Designing a minibinder against a Devosiaceae host attachment protein

The target is a host attachment protein from Devosiaceae, possibly a single domain of it. The site combines an exposed beta strand, part of a neighboring strand, and a loop leading into a helix. The binder is a miniprotein of 66 residues.

Target sequence: MSRTVLPKGALILVCDSSKSLLFENVGDERDLNLKAIETHVEPHPPSRELGADRPTRVFDDWSRSAAEETDLHDQAEVAFLNGAAKALAALVHERGARHVAIVAPPRALGVLRDAIDAPTRSALVLELDKDWVKHPVAQIERHLAELRELK

Starting binder: MSDKLRVRYSKDVDIHYLAETIANAFNISSFTYRYEDGKLTIYDYNGPYIVIRLDDDGEGYAEVLQ

Computed backbone of the complex, before any changes:
């Protein structure tokens, strides 16, 4: 009773660096029912066009160019995640949410943790370093329910 | 109308990838889709399940039909 994880009205952000889903639990703490409210999908960059397979050369100007391309890719991922954090914050304010979960791979979770605002941080009750955005929502619900049972 | 899924996407998004993401969010494990004239329709076993109208500005709203 003392630690309610995801009651009715809880907001759940599930994302990686290229797609995000914002859910509301329209069920209850026992019977999760995640309703998708917003999604944002960027193109998944082709790995051969952005992640160039190159020998490491650190001593000439083109090594600097390779670092610049990696830097731009990282900036795009950070910009996407900042946008997801802003969308979450807007919903927290709009709906007065008091319970928030964030589910993302470790690097994305780090960016999101730095990007969310103070009200969202105060409402944050669960952080998971999992790549669940590609799973059917019923599987996400099952995973969340299993975590609650371990307490 | 207030319960519609808001969709944001880049202009170069892979439509299959977008459809798959949305189908997973609605727990449609065996889906097909049709994309025509800015309208993405996702089908489940029983027929058309969700329609997303995508504009040229990278925004859209989804409406569940079932």
């Amino acid at each position: 009773m003392s630690r309610t994880v995801l009651p009715k009205g809880a907001l759940i952000l599930v994302c990686d660096s290229s797609k995000s889903l914002l859910f509301e639990n329209v069920g209850d703490e026992r019977d999760l029912n995640l309703k998708a409210i917003e999604t944002h999908v960027e193109p998944h960059p082709p790995s051969r066009e952005l992640g160039a397979d190159r020998p490491t050369r650190v001593f000439d100007d083109w090594s600097r160019s390779a670092a610049e391309e990696t830097d731009l890719h990282d900036q795009a991922e950070v910009a996407f995640l900042n946008g997801a954090a802003k969308a979450l914050a807007a919903l927290v304010h709009e709906r007065g949410a008091r319970h928030v979960a964030i589910v993302a791979p470790p690097r994305a979770l780090g960016v999101l943790r730095d990007a969310i605002d103070a009200p969202t941080r105060s409402a944050l009750v669960l952080e998971l370093d999992k790549d669940w955005v590609k799973h059917p929502v019923a599987q996400i619900e099952r995973h969340l329910a299993e975590l609650r049972e371990l307490k | 109308m207030s319960d519609k899924l808001r969709v944001r996407y880049s202009k170069d998004v892979d439509i299959h990838y977008l459809a798959e993401t949305i189908a997973n969010a609605f727990n449609i494990s065996s889906f097909t889709y049709r994309y025509e004239d800015g309208k993405l329709t996702i089908y489940d076993y029983n027929g058309p399940y969700i329609v997303i109208r995508l504009d040229d500005d990278g925004e859209g709203y989804a409406e569940v039909l079932q």

The binder's first strand runs along target residues Ala36 to Val41, while its helix faces the target's Lys19, Leu21 and Val41 and reaches toward Lys134 to Ala138. Every structure and outcome here comes from computer models of the complex, and nothing is measured. Each mutant is made from the best design so far and compared with it.

1. What does Leu65Tyr do, in a binder loop where the leucine has no steady contact with the target? The mutant comes out behind in the prediction, with no reliable pose, and is dropped. The contacts do not explain the loss.

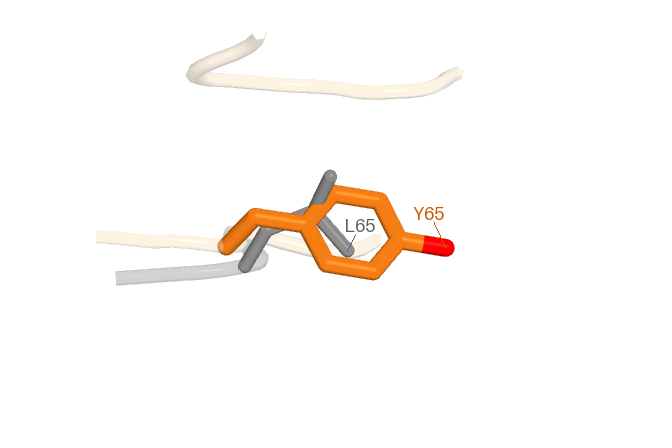
Leu65Tyr, with the old side chain gray and the new one orange; target residues, blue in the close-ups, are too distant to appear here. Only one of the repeated predictions is pictured each time, with dashes for its possible hydrogen bonds; the discussion ignores those that don't recur across predictions.

2. How do Arg6Tyr and Leu18Met fare together? Arg6, in the binder's first strand, makes backbone hydrogen bonds with target Ile37 and Thr39 and a salt bridge with Glu38, while Leu18, in the helix, rests against target Val41. The predicted loss is large, and the model cannot place the binder with confidence. Either the strand pairing or the helix packing may be disturbed, so neither mutation can be singled out.

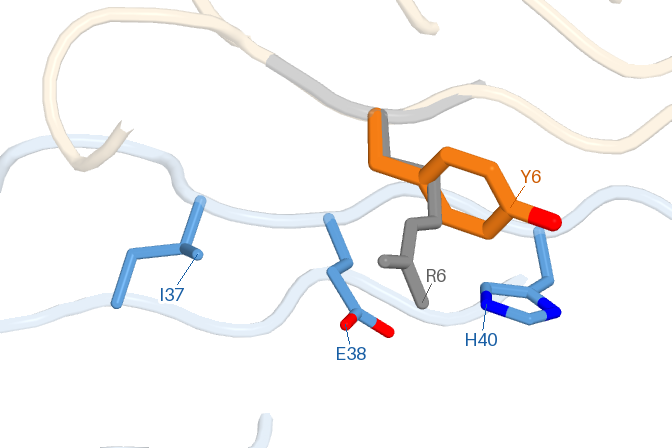
Arg6Tyr, with target Ile37, Glu38 and His40.

3. What about Ala25Phe, where the binder's helix lies against target Leu21? Predicted binding is sharply reduced, and no convincing pose emerges. An aromatic ring could suit a leucine neighbor chemically, but there is probably too little room for one here. The starting design stays.

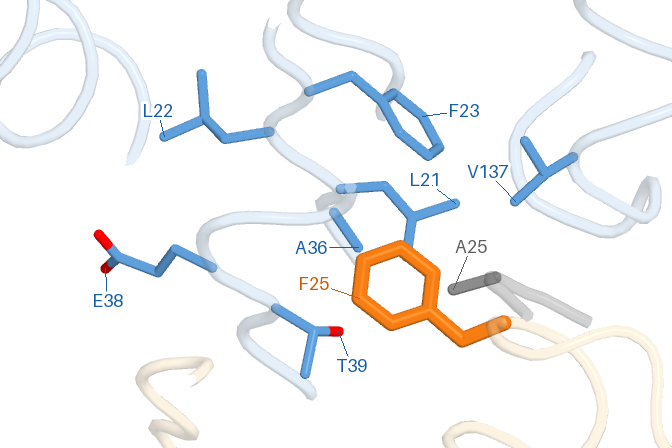
Ala25Phe, with target residues including Leu21, Ala36, Thr39 and Val137.

4. What follows from Asn24Gln in the binder's helix? The asparagine hydrogen-bonds to the backbone of target Lys134, lies against His135 and Pro136, and shares a backbone hydrogen bond with Val137. The mutation is computed to be favorable, and this becomes the best design so far. Gln24 instead hydrogen-bonds to target Lys19 and the backbones of Val133 and His135, so one extra methylene seems to let the amide bridge two parts of the site. Binder Thr21 also comes to rest against Lys19, while the binder gives up Val13's contact with Val41, Tyr17's hydrogen bond to Lys19 and Asn27's contact with Ala138.

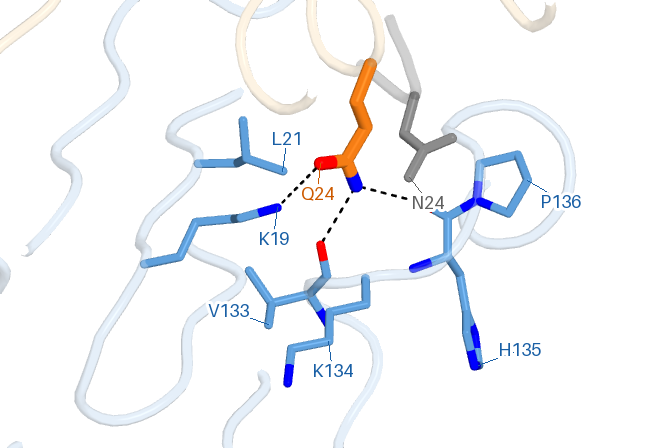
Asn24Gln, with target Lys19, Leu21 and Val133 to Pro136.

5. What is the effect of Tyr17Phe, at a helix residue that lies against target Lys19, Val41 and His44? Predicted binding is essentially unchanged, and the tyrosine stays. Phenylalanine loses His44 but keeps Lys19 and Val41, which suggests that the ring does the useful packing and the hydroxyl adds little.

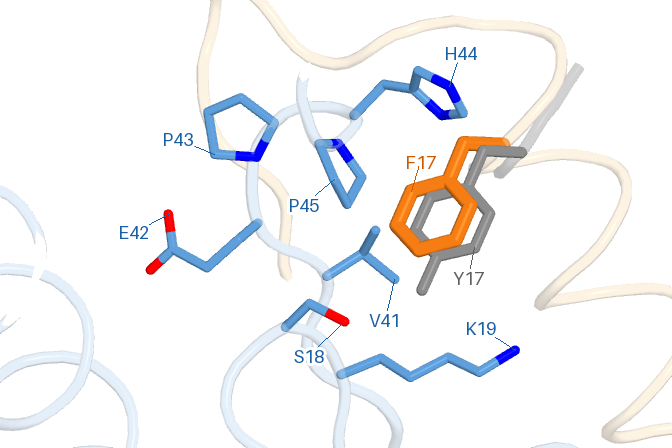
Tyr17Phe, with target Ser18, Lys19 and Val41 to Pro45.

6. How does the interface respond to Thr21Phe? This binder helix residue hydrogen-bonds to target Lys19 and fits against Lys19, Thr39 and Val41. The mutant falls far behind in the prediction and has no dependable pose. Phenylalanine removes the hydroxyl and puts a large ring into a closely surrounded position, and either could account for the loss.

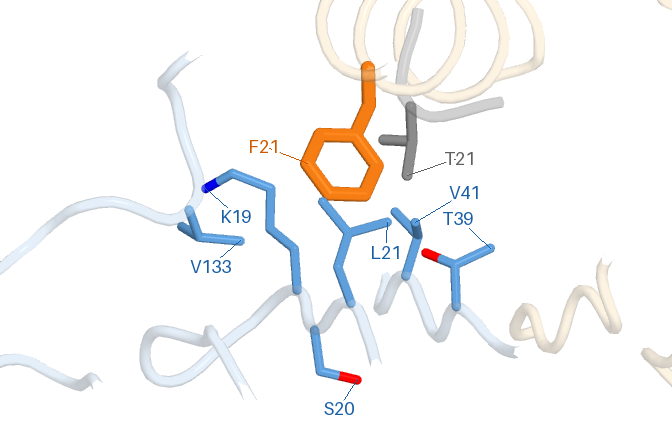
Thr21Phe, with target residues including Lys19, Leu21, Thr39 and Val41.

7. And Arg6Leu? In the best design so far, binder Arg6 pairs its backbone with target Ile37 and Thr39 and lies against Glu38, though without the starting salt bridge. The prediction comes out about level, so arginine is retained. Leucine preserves all these contacts, and the charge therefore seems dispensable. That does not mean any residue will do, since tyrosine was part of an unfavorable pair.

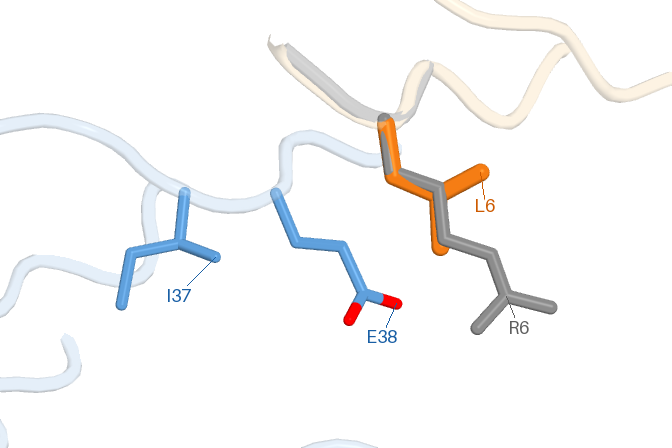
Arg6Leu, with target Ile37 and Glu38.

8. What do Met1Lys and Leu5Lys bring? Binder Met1 has no lasting target contact, whereas Leu5, in the first strand, lies along target Ala36, Ile37, Glu38 and Thr39. Predicted affinity decreases steeply, and the binder's placement becomes uncertain. Putting a charge where leucine covers the target strand is the likelier cause, although the two mutations are not tested apart.

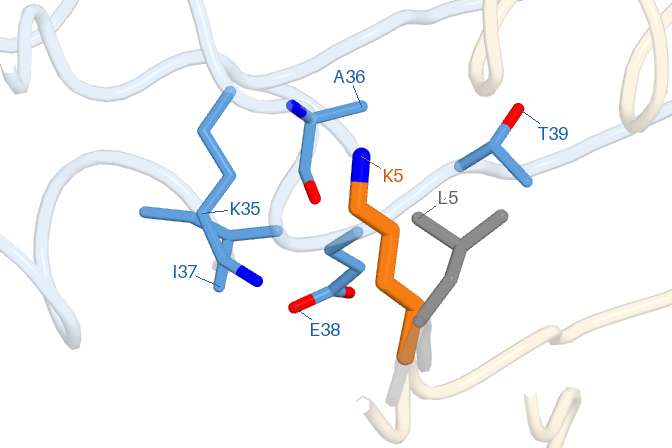
Leu5Lys, with the mutant laid onto the earlier design's pose beside target Lys35 to Thr39.

9. What happens with Ala25Glu, given that this binder alanine now only grazes target Leu21 and Ala36? The result is a large predicted loss, with no trustworthy pose. Glutamate would bring a charge next to nonpolar side chains, but phenylalanine fares badly too, so limited space is the simplest explanation for both. A lightly touching residue need not have room to grow.

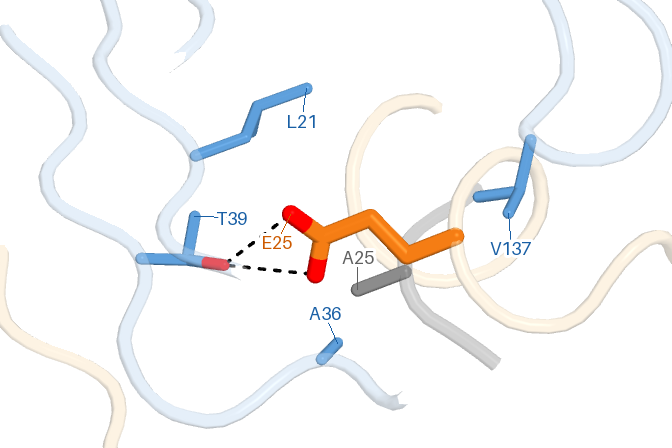
Ala25Glu, with target Leu21, Ala36, Thr39 and Val137.

10. Where does Gln24Arg lead, at the binder residue that links target Lys19 to the backbones of Val133 and His135? It is computed to be strongly unfavorable, and glutamine stays. Arginine hydrogen-bonds to the Lys134 backbone, lies along Lys134 to Pro136 and makes a backbone hydrogen bond with Val137, much as asparagine did. Binder Thr21 stops packing against Lys19, and new contacts from binder Val13 to Val41, and from Thr21 and Ala25 to Leu21, do not compensate. Arginine's side chain cannot accept a hydrogen bond from lysine and shares its charge, which plausibly explains the broken bridge.

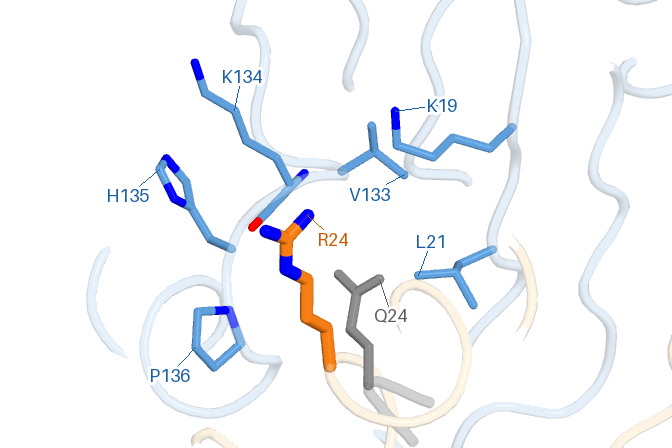
Gln24Arg, with target Lys19, Leu21 and Val133 to Pro136.

11. What comes of Met1Asn with Ser2Pro at the binder's tip? Met1 has no regular partner, and the Ser2 backbone hydrogen-bonds to target Lys35. Predicted binding stays about the same, and the pair is not carried forward. Both new residues merely brush Lys35, so the hydrogen bond at this loose end appears to be worth little.

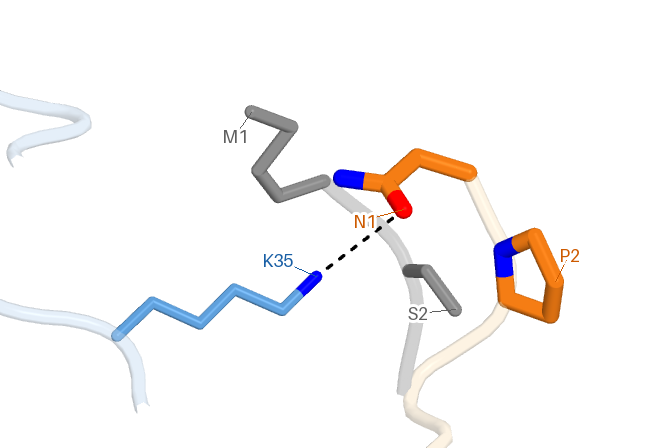
Met1Asn and Ser2Pro near target Lys35, with the old binder laid onto the new pose.

12. How does Asn27Gln fare, in the loop after the binder's helix, where asparagine only skims target Val137 and Ala138? Predicted affinity increases, and the mutant becomes the best design so far. Gln27 settles against Val137, probably because the longer side chain reaches that nonpolar surface while leaving its amide exposed to water.

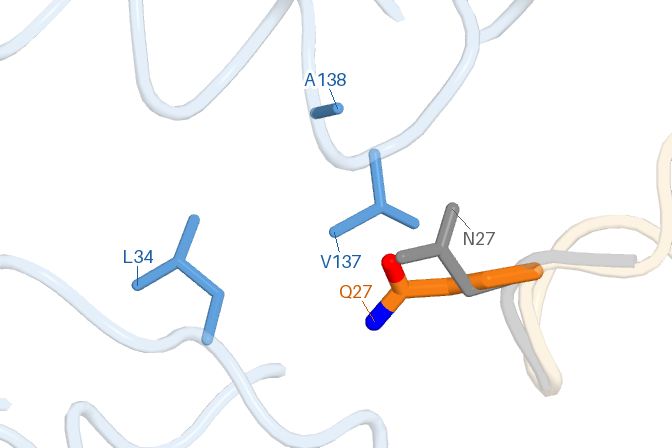
Asn27Gln, with target Leu34, Val137 and Ala138.

13. What about Val13Met together with Leu18Ser? Binder Val13, in a loop, lightly touches target Val41 and Pro43, and Leu18 at this stage only grazes Val41. Predicted binding is greatly reduced, and the model finds no secure pose. Serine may weaken the nonpolar packing that supports the helix, or methionine may crowd the loop; this mutant cannot tell us which.

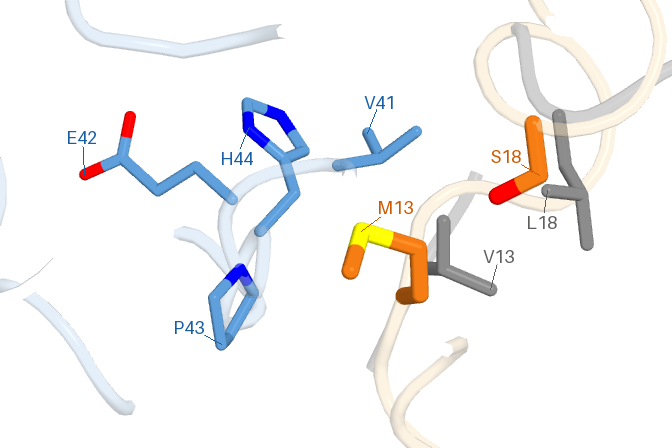
Val13Met and Leu18Ser, with target Val41 to His44.

14. What do His16Glu, in the binder's helix, and Tyr35Phe, in its second strand, do when neither old residue has steady contact with the target? The pair comes out ahead in the prediction, and both join the best design so far. Neither new residue engages the target, so contacts do not account for the gain. An effect on the binder's own fold or charge is possible, and neither mutation can take the credit alone.

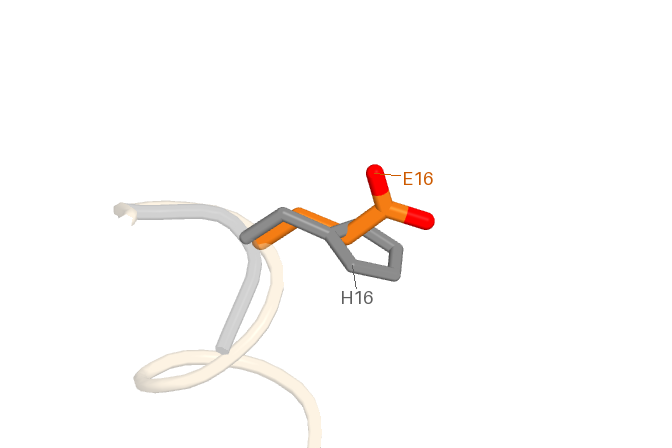
His16Glu, with no target residue near enough to be drawn.

15. How do Leu18Ile and Gln24Ser play out in the binder's helix? Leu18 rests on target Val41, and Gln24 hydrogen-bonds to Lys19 and the backbones of Val133 and His135. The pair is computed to be very unfavorable and yields no reliable pose. Serine is probably too short to span the glutamine's partners, but beta-branched isoleucine could also upset the helix, so the cause remains open.

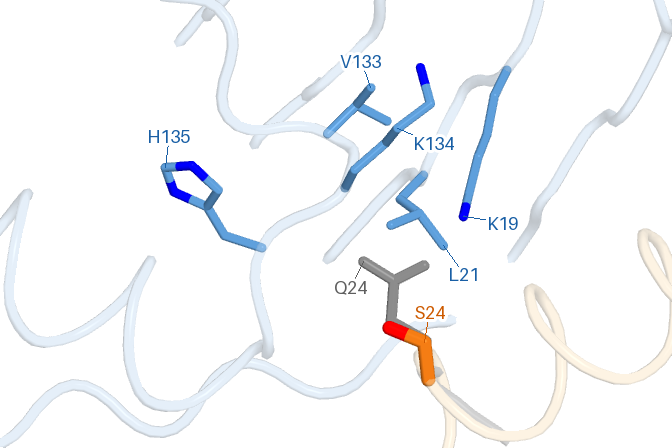
Gln24Ser, with the mutant laid onto the earlier design's pose beside target Lys19, Leu21 and Val133 to His135.

16. What does Thr21Ile do, where the binder's threonine hydrogen-bonds to target Lys19 and nestles among Lys19, Thr39 and Val41? Predicted affinity drops heavily, and no pose is well supported. Isoleucine keeps threonine's branching but, like phenylalanine, is larger and lacks the hydroxyl. Together they suggest that this position needs small size, a hydrogen bond, or both.

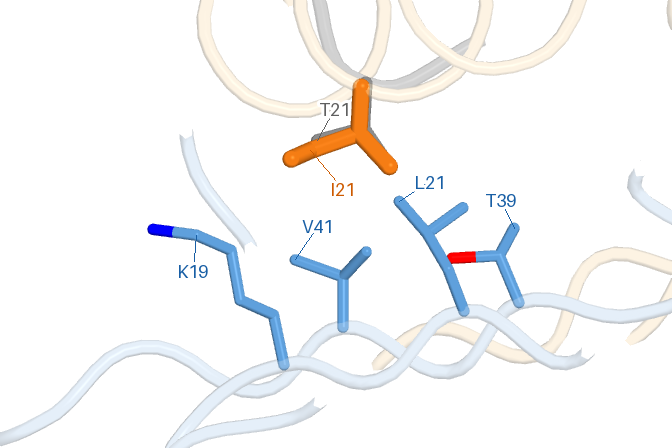
Thr21Ile, with target Lys19, Leu21, Thr39 and Val41.

17. What results from Ile50Val and Ile52Leu, in the binder's fourth strand, where neither isoleucine holds a contact with the target? There is a predicted gain, and this is the new best design so far. The replacements make no steady target contact either. They may adjust the binder's internal packing, but the interface offers no explanation and their separate effects are unknown.

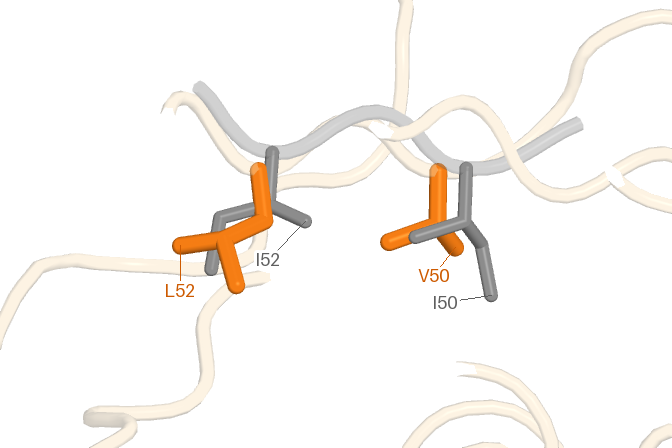
Ile50Val and Ile52Leu, with no target residue close enough to show.

18. And Asp56Glu, at a binder loop residue with no consistent target partner? Predicted binding is effectively unchanged, and aspartate is kept. Glutamate carries the same charge and likewise forms no lasting contact, which fits the neutral result.

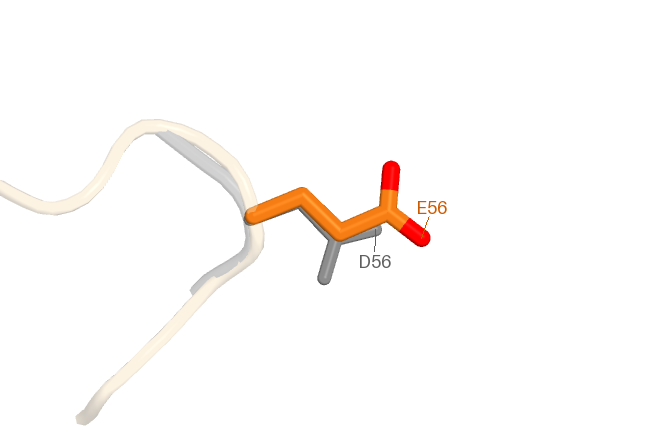
Asp56Glu, with no target residue within drawing range.

The best design overall is mutant 17, carrying His16Glu, Asn24Gln, Asn27Gln, Tyr35Phe, Ile50Val and Ile52Leu. It comes out far ahead of the start in the prediction, and its interface is modelled with confidence.

Final binder: MSDKLRVRYSKDVDIEYLAETIAQAFQISSFTYRFEDGKLTIYDYNGPYVVLRLDDDGEGYAEVLQ

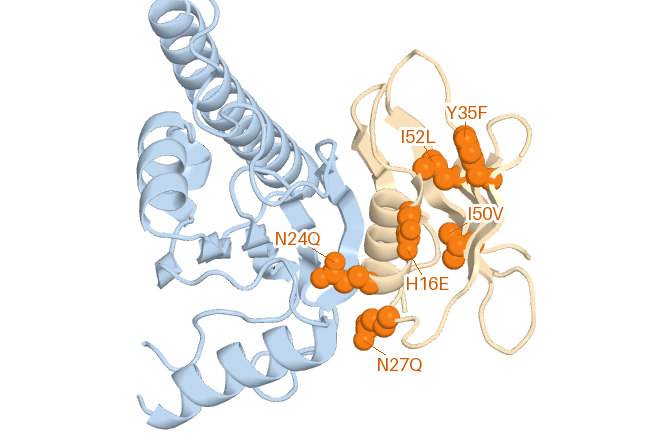
The final complex, with the target pale blue, the binder pale orange and the side chains that differ from the start as orange spheres.

What, then, does this target want? The predictions favor a binder strand whose positions 6 and 8 pair through the backbone with target Ile37, Thr39 and Val41. Nonpolar Leu5 and Val7 cover that target strand, and Arg8 forms a salt bridge with Glu38, although positions 7 and 8 are never varied. Position 6 accepts arginine or leucine.

On the binder's helix, the predictions favor an aromatic ring at 17 against target Lys19 and Val41, a small hydroxyl-bearing threonine at 21, and alanine at 25. Glutamine at 24 bridges target Lys19 and the backbones of Val133 and His135, and another at 27 reaches Val137. Binder Val13 and Leu18, against target Pro43 and Val41 respectively, are best left as they are, though they are only changed in pairs.

The predictions argue against larger side chains at binder positions 21 and 25, against arginine at 24 and, less certainly, against serine at 24 or a charge at 5. Positions away from the interface can shift the computed outcome in either direction, for reasons the contacts do not reveal.